# Editing a nanobody against a thioredoxin family protein

The target was a thioredoxin family protein from Thermodesulfobacteriota. The site comprised one face of a helix, the loop following it and the adjoining strand.

Target sequence: MKIEVLGSGCKKCEELYENTKTALFELQKDIILEKISDVNYIAKMGVFMTPALVINGNVVSVGKSLSKDEIKTKILEYSKNE

Starting nanobody: QVQLVESGGGLVQAGGSLRLSCAASERLSSIDDMGWFRQAPGKEREFVAAIRWSDGTTDYADSVKGRFTISRDNNKNTISLQMNSLKPEDTAVYYCAARRLSPDPDYPNLKIHWGQGTQVTVSS

Structure prediction before any mutation:
Amino acid sequence: MKIEVLGSGCKKCEELYENTKTALFELQKDIILEKISDVNYIAKMGVFMTPALVINGNVVSVGKSLSKDEIKTKILEYSKNE
Amino acid sequence: QVQLVESGGGLVQAGGSLRLSCAASERLSSIDDMGWFRQAPGKEREFVAAIRWSDGTTDYADSVKGRFTISRDNNKNTISLQMNSLKPEDTAVYYCAARRLSPDPDYPNLKIHWGQGTQVTVSS
């Protein structure tokens, strides 16, 4: 499983990244979380508003900071598809 | 090598209280989260409580809300778990866990460091 947080340097971006780290910790996941700030990469993913949460290449949220419980739900949904 | 050392486990009557503590054997740098997990015989290890180091935000499993309280001491990289109104269902090995950032900023390693565990037994 690969998880990416698109965007950095904004309050919502930092909140999403921190909430994602906490969600992974509570789920006991030893996975690589990437924080992506490359605007060209973000645009190629079809994201026009940061932050965005990407799970296994799927954009699951854009333009908002999800709560850690919301992120846990998304991670578990995509873990079942592995 | 970094180790997390739990203390405070033991045997207690239902309705009683225990306080667990967890300390790193060496100073940890750049903690993201610390918390408590537990594993009862024949069950998967489950989340109990966590604290986010950056802002002190806490979270609890539904089964322990209102009975357990996690707290931290930032200066000592330690956490505690106050367990009140204990039930036989709380019987488990309790594990301290910590996550810290990798020293490689381009590829942060979010590996969880685990303690050895401390037994909590709640008799009816």

Residues are numbered sequentially along each chain, without an antibody numbering scheme. Every structure and every statement about binding here comes from computational prediction, not measurement. Each mutant carried a new edit to the best design so far, the incumbent, and was compared with it.

## Target Phe25 and the nearby loop and strand

What A97W did, basically, was reduce predicted binding. Ala97, in the binder's CDR3, had rested against the target's Phe25, whereas the tryptophan mutant could not be docked with confidence. The indole probably needed more room than a snug methyl group had occupied.

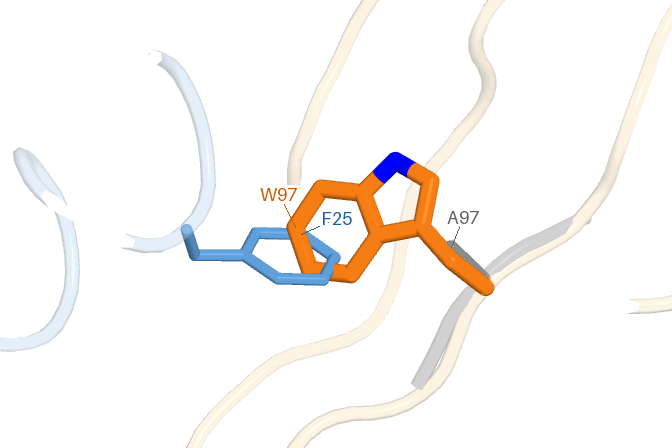
A97W overlaid on the incumbent's pose beside target Phe25, with the old side chain gray, the new one orange and target residues blue. The close-ups each come from a single predicted structure, whose polar contacts are dashed; the text counts only contacts that most of the models share.

When I112V was introduced into the incumbent, modelled binding was weakened. Ile112 in CDR3 had packed against target Phe25 and Gln28 and made a backbone hydrogen bond to Asp30. Valine gave no reliable pose, suggesting that even one carbon less of packing mattered here.

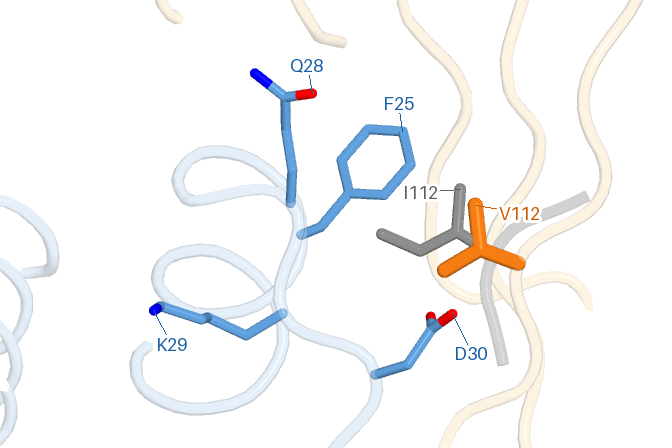
I112V overlaid on the incumbent's pose, with target Phe25, Gln28, Lys29 and Asp30.

Judged against the incumbent, L110M conferred essentially no change in predicted binding. Leucine at this CDR3 position had touched the target's Leu33, and methionine touched Ile31 instead. One hydrophobic contact seemed to substitute for another, and the incumbent kept leucine.

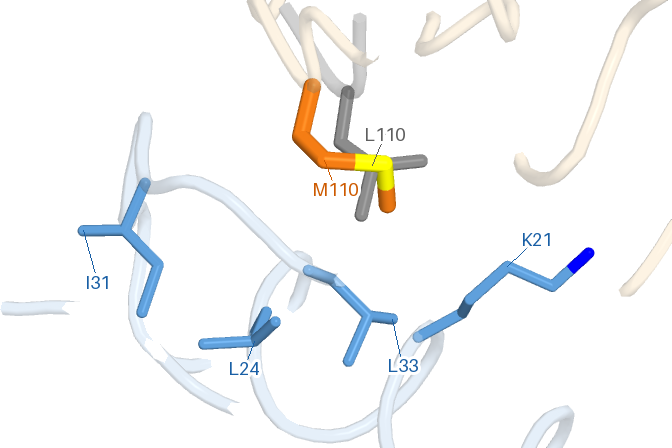
L110M with target Lys21, Leu24, Ile31 and Leu33.

As for G35A, the mutant was predicted to bind more loosely. Gly35 in CDR1 had only grazed target Phe25, and with alanine the complex became uncertain. Glycine may have been leaving a space too tight for even a methyl group.

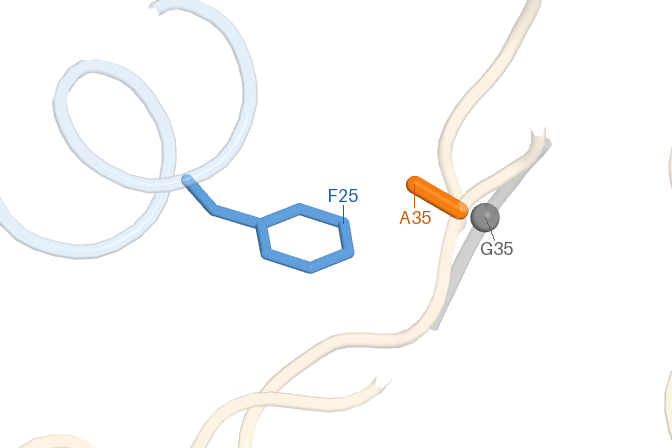
G35A overlaid on the incumbent's pose beside target Phe25.

## The face of the target helix

D33N boosted predicted binding and became the incumbent. Both aspartate and asparagine at this CDR1 position packed on target Phe25. Elsewhere, binder Pro105 gained a backbone hydrogen bond to target Tyr17, while binder Arg52 lost its hydrogen bond to Thr22. Removing a negative charge plausibly helped on a helix bearing Glu18 and Glu26.

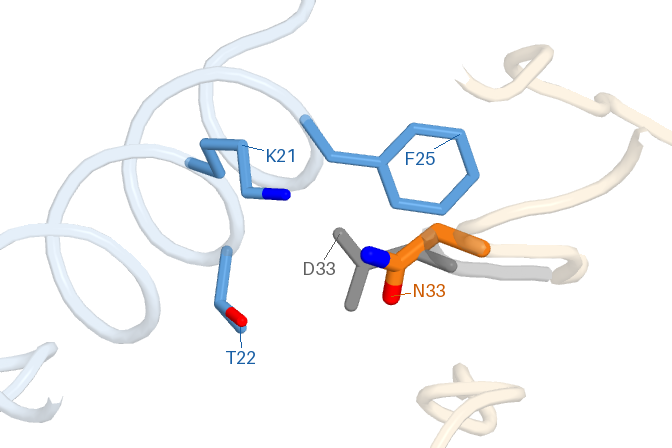
D33N with target Lys21, Thr22 and Phe25.

When A50M was added, computed binding improved, and this edit was also carried forward. Ala50 in CDR2 had reached only target Phe25, while methionine contacted Thr22, Phe25 and Glu26. Its long, flexible side chain apparently filled space along the helix, outweighing the loss of a hydrogen bond from binder Arg52 to target Asn19.

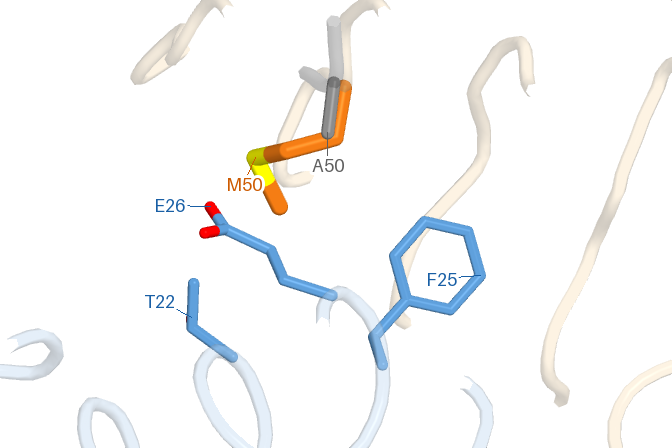
A50M with target Thr22, Phe25 and Glu26.

Against this incumbent, R99W conferred greatly diminished predicted binding. Arg99 in CDR3 had lain against target Lys21 and Phe25 and hydrogen-bonded to the Lys21 backbone. No trustworthy pose emerged for tryptophan, whose broad, rigid ring may have been unable to combine that packing with a backbone bond.

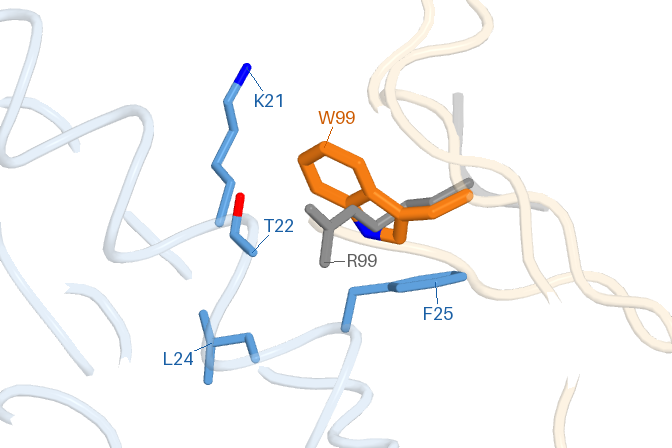
R99W with target Lys21, Thr22, Leu24 and Phe25.

With N33K, the nanobody was predicted to bind more tightly, and the mutant took over as incumbent. Lysine kept asparagine's contact with target Phe25, added packing on Thr22 and formed a salt bridge with Glu18, on which binder Arg52 now packed too. Binder Asp32 lost its salt bridge to target Lys21, and binder Met50 its contact with Thr22. Lysine's hydrocarbon stem and charged tip seemed well matched to an aromatic ring near an acid.

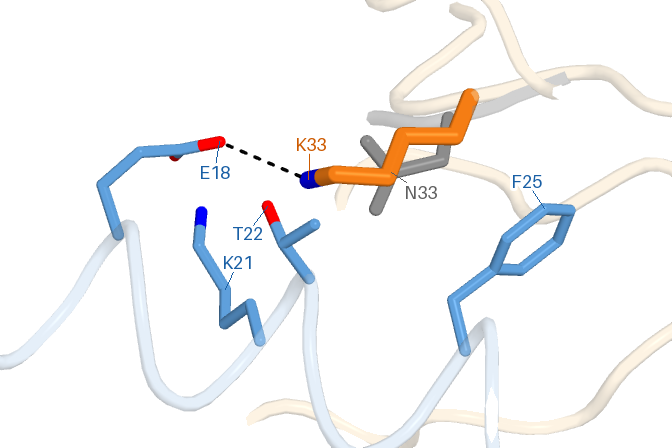
N33K with target Glu18, Lys21, Thr22 and Phe25.

## CDR1 opposite the helix

What D32Q did was sharply reduce predicted binding. The binder's Asp32 had sat close to the like-charged target Glu18, so a neutral amide might have been expected to relieve repulsion. Instead, the mutant had no dependable pose, which the incumbent's contacts did not explain.

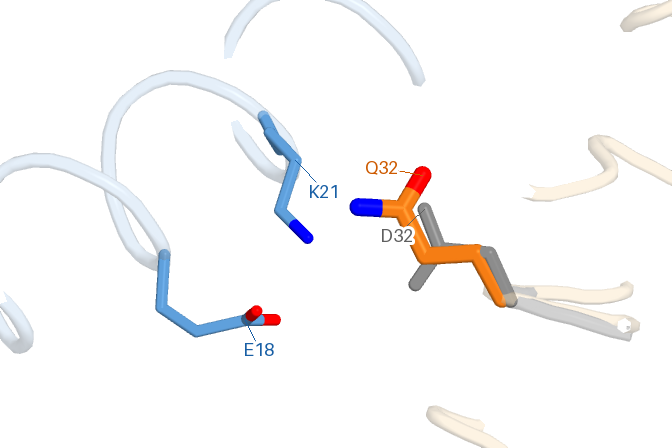
D32Q overlaid on the incumbent's pose, with target Glu18 and Lys21.

When D32Y was introduced, modelled binding was greatly weakened as well. Tyrosine also removed the charge beside target Glu18, and also left the complex unresolved. Aspartate may have supported the shape of CDR1, or been attracted to target Lys21 even without a salt bridge.

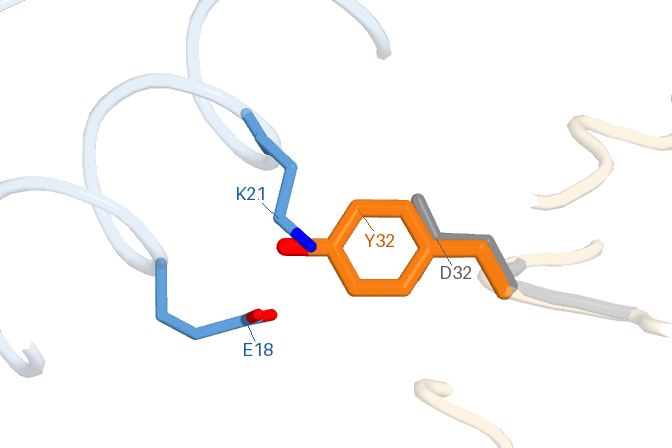
D32Y overlaid on the incumbent's pose, with target Glu18 and Lys21.

Judged against the incumbent, G35W conferred far poorer predicted binding. Where glycine had just brushed target Phe25, tryptophan yielded no credible arrangement of the two proteins. Together with the alanine mutant, this suggested that binder position 35 had little room for a side chain.

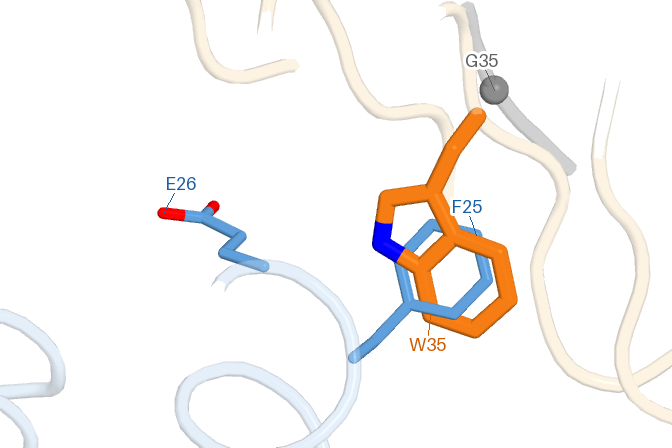
G35W overlaid on the incumbent's pose, with target Phe25 and Glu26.

## The CDRs across strand and helix

As for P108S, the mutant was predicted to bind more tightly and became the incumbent. Pro108 in CDR3 had packed on target Tyr17 and Leu33 and shared a backbone-to-backbone hydrogen bond with Leu33. Serine kept that bond and exchanged the packing for hydrogen bonds to Tyr17 through both backbone and side chain. Nearby, binder Asp106 gained packing and a salt bridge with target Lys35, and binder Asn109 met target Ile32. Removing the proline ring may have let CDR3 settle along the strand.

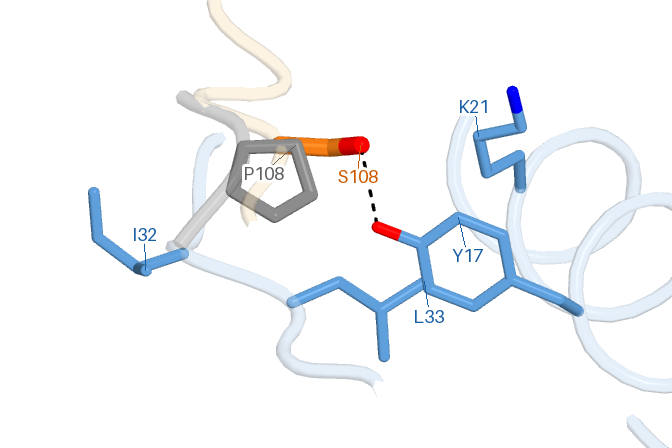
P108S with target Tyr17, Lys21, Ile32 and Leu33.

K33N, a return to asparagine, reduced predicted binding. The residue still touched target Phe25 but lost Thr22 and the salt bridge to Glu18. Binder Arg52 also lost its packing and salt bridge with Glu18, and binder Asn109 left Ile32. Restored contacts from binder Asp32 to target Lys21 and binder Met50 to target Thr22 evidently did not compensate, so lysine stayed.

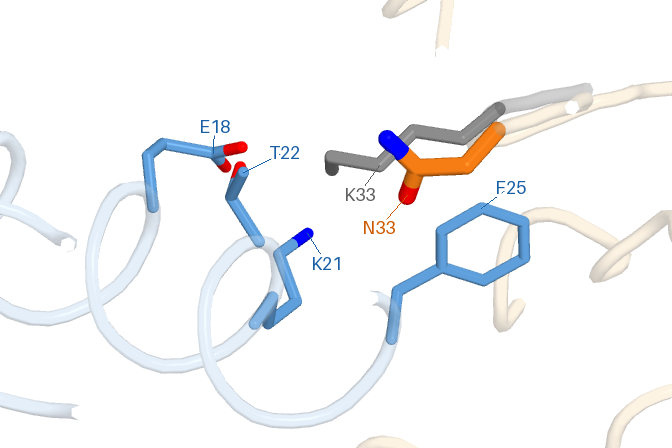
K33N with target Glu18, Lys21, Thr22 and Phe25.

When R52K was introduced, computed binding was left essentially unchanged. Arginine and lysine at this CDR2 position each packed on target Glu18 and formed a salt bridge with it. Either long, positive side chain appeared to serve, and the incumbent retained arginine.

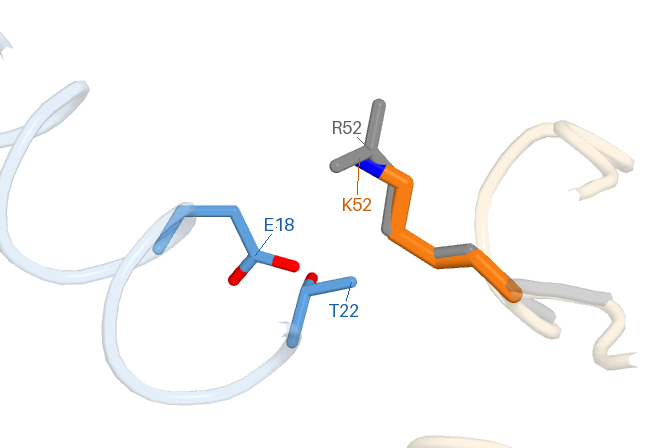
R52K with target Glu18 and Thr22.

D32Y, now tested alongside Ser108, again conferred greatly diminished predicted binding. This time the nanobody was modelled in a different pose. Whereas aspartate had been near target Glu18, tyrosine packed on Gln28 and hydrogen-bonded to Asp30 and the Lys29 backbone. These new contacts belonged to a shifted binder and were not additions to the existing interface.

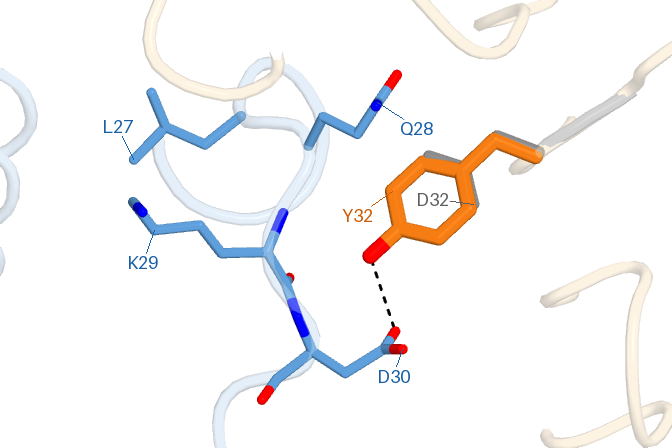
D32Y with the incumbent overlaid on the new pose, showing target Leu27, Gln28, Lys29 and Asp30.

With R99Y, the mutant was predicted to bind much like the incumbent, which kept arginine. Tyrosine gave up arginine's contacts with target Lys21, but packed on Leu24 and Phe25 and hydrogen-bonded to the backbone of Leu24, Phe25 and Lys29. Binder Asp32 regained its salt bridge to target Lys21, while binder Lys33 pressed against that same like-charged residue. Binder Asn109 lost target Ile32, and binder Ile112 lost Phe25. A ring was thus tolerated, perhaps because tyrosine's hydroxyl reached backbone groups that tryptophan could not.

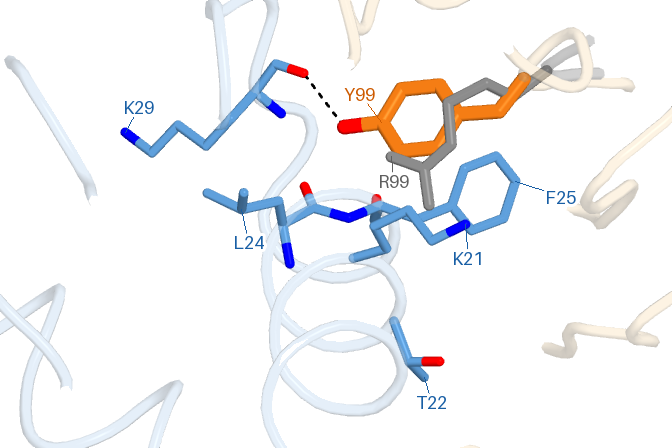
R99Y with target Lys21, Thr22, Leu24, Phe25 and Lys29.

What M34I did, basically, was leave predicted binding as it was, and it was not kept. Both side chains at this CDR1 position made only marginal contact with target Phe25. Binder Pro105 gained a backbone hydrogen bond to target Lys35, and binder Arg99 stopped packing on Lys21, with no evident net effect.

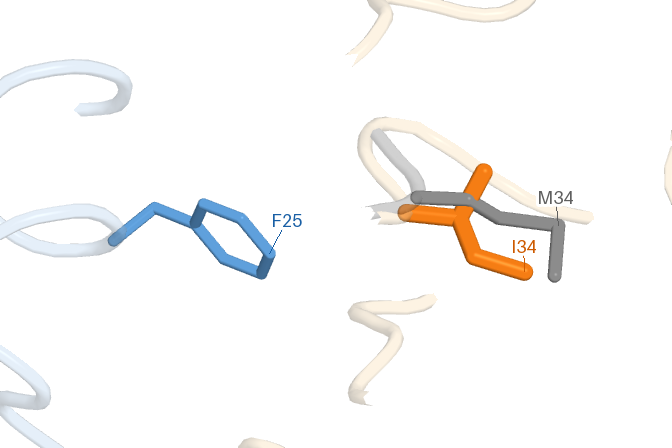
M34I beside target Phe25.

## The whole interface

The best design carried D33K (reached through asparagine), A50M and P108S. It was predicted to bind far better than the starting nanobody, and its interface was modelled with confidence.

Final nanobody: QVQLVESGGGLVQAGGSLRLSCAASERLSSIDKMGWFRQAPGKEREFVAMIRWSDGTTDYADSVKGRFTISRDNNKNTISLQMNSLKPEDTAVYYCAARRLSPDPDYSNLKIHWGQGTQVTVSS

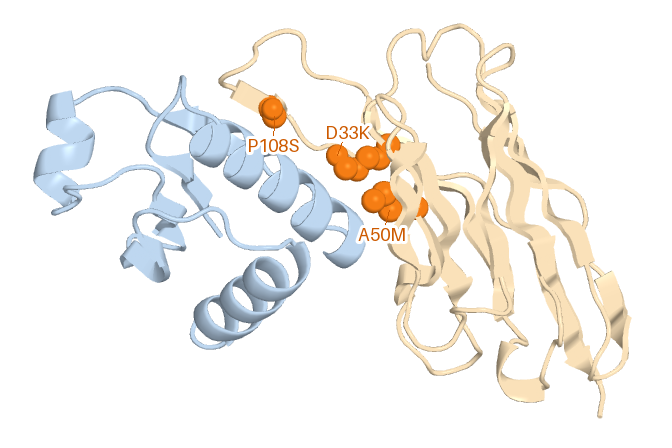
The final complex, with the target pale blue, the binder pale orange and side chains that differ from the start as orange spheres.

The predictions favored a close fit around the target's Phe25, supplied by binder Lys33, Phe37, Met50, Arg99 and Ile112. Methionine was preferred to alanine at binder position 50, and isoleucine to valine at 112. Position 99 accepted arginine or tyrosine, which both combined packing with hydrogen bonding to the target backbone. Framework residues Phe37, Arg45, Phe47 and Trp114 covered target Glu26 and Gln28 between them, although none was edited.

Near target Glu18, the predictions favored long, positive side chains: lysine at binder position 33, and arginine or lysine at 52. Along the target strand, they favored a CDR3 making backbone hydrogen bonds to Ile31, Leu33 and Lys35, with binder Ser108 bonding to target Tyr17, binder Asp106 pairing with Lys35, and hydrophobic leucine or methionine at 110.

They disfavored adding a side chain at binder Gly35, placing tryptophan at 97 or 99, and replacing binder Asp32 with glutamine or tyrosine, even though that aspartate sat beside a like charge.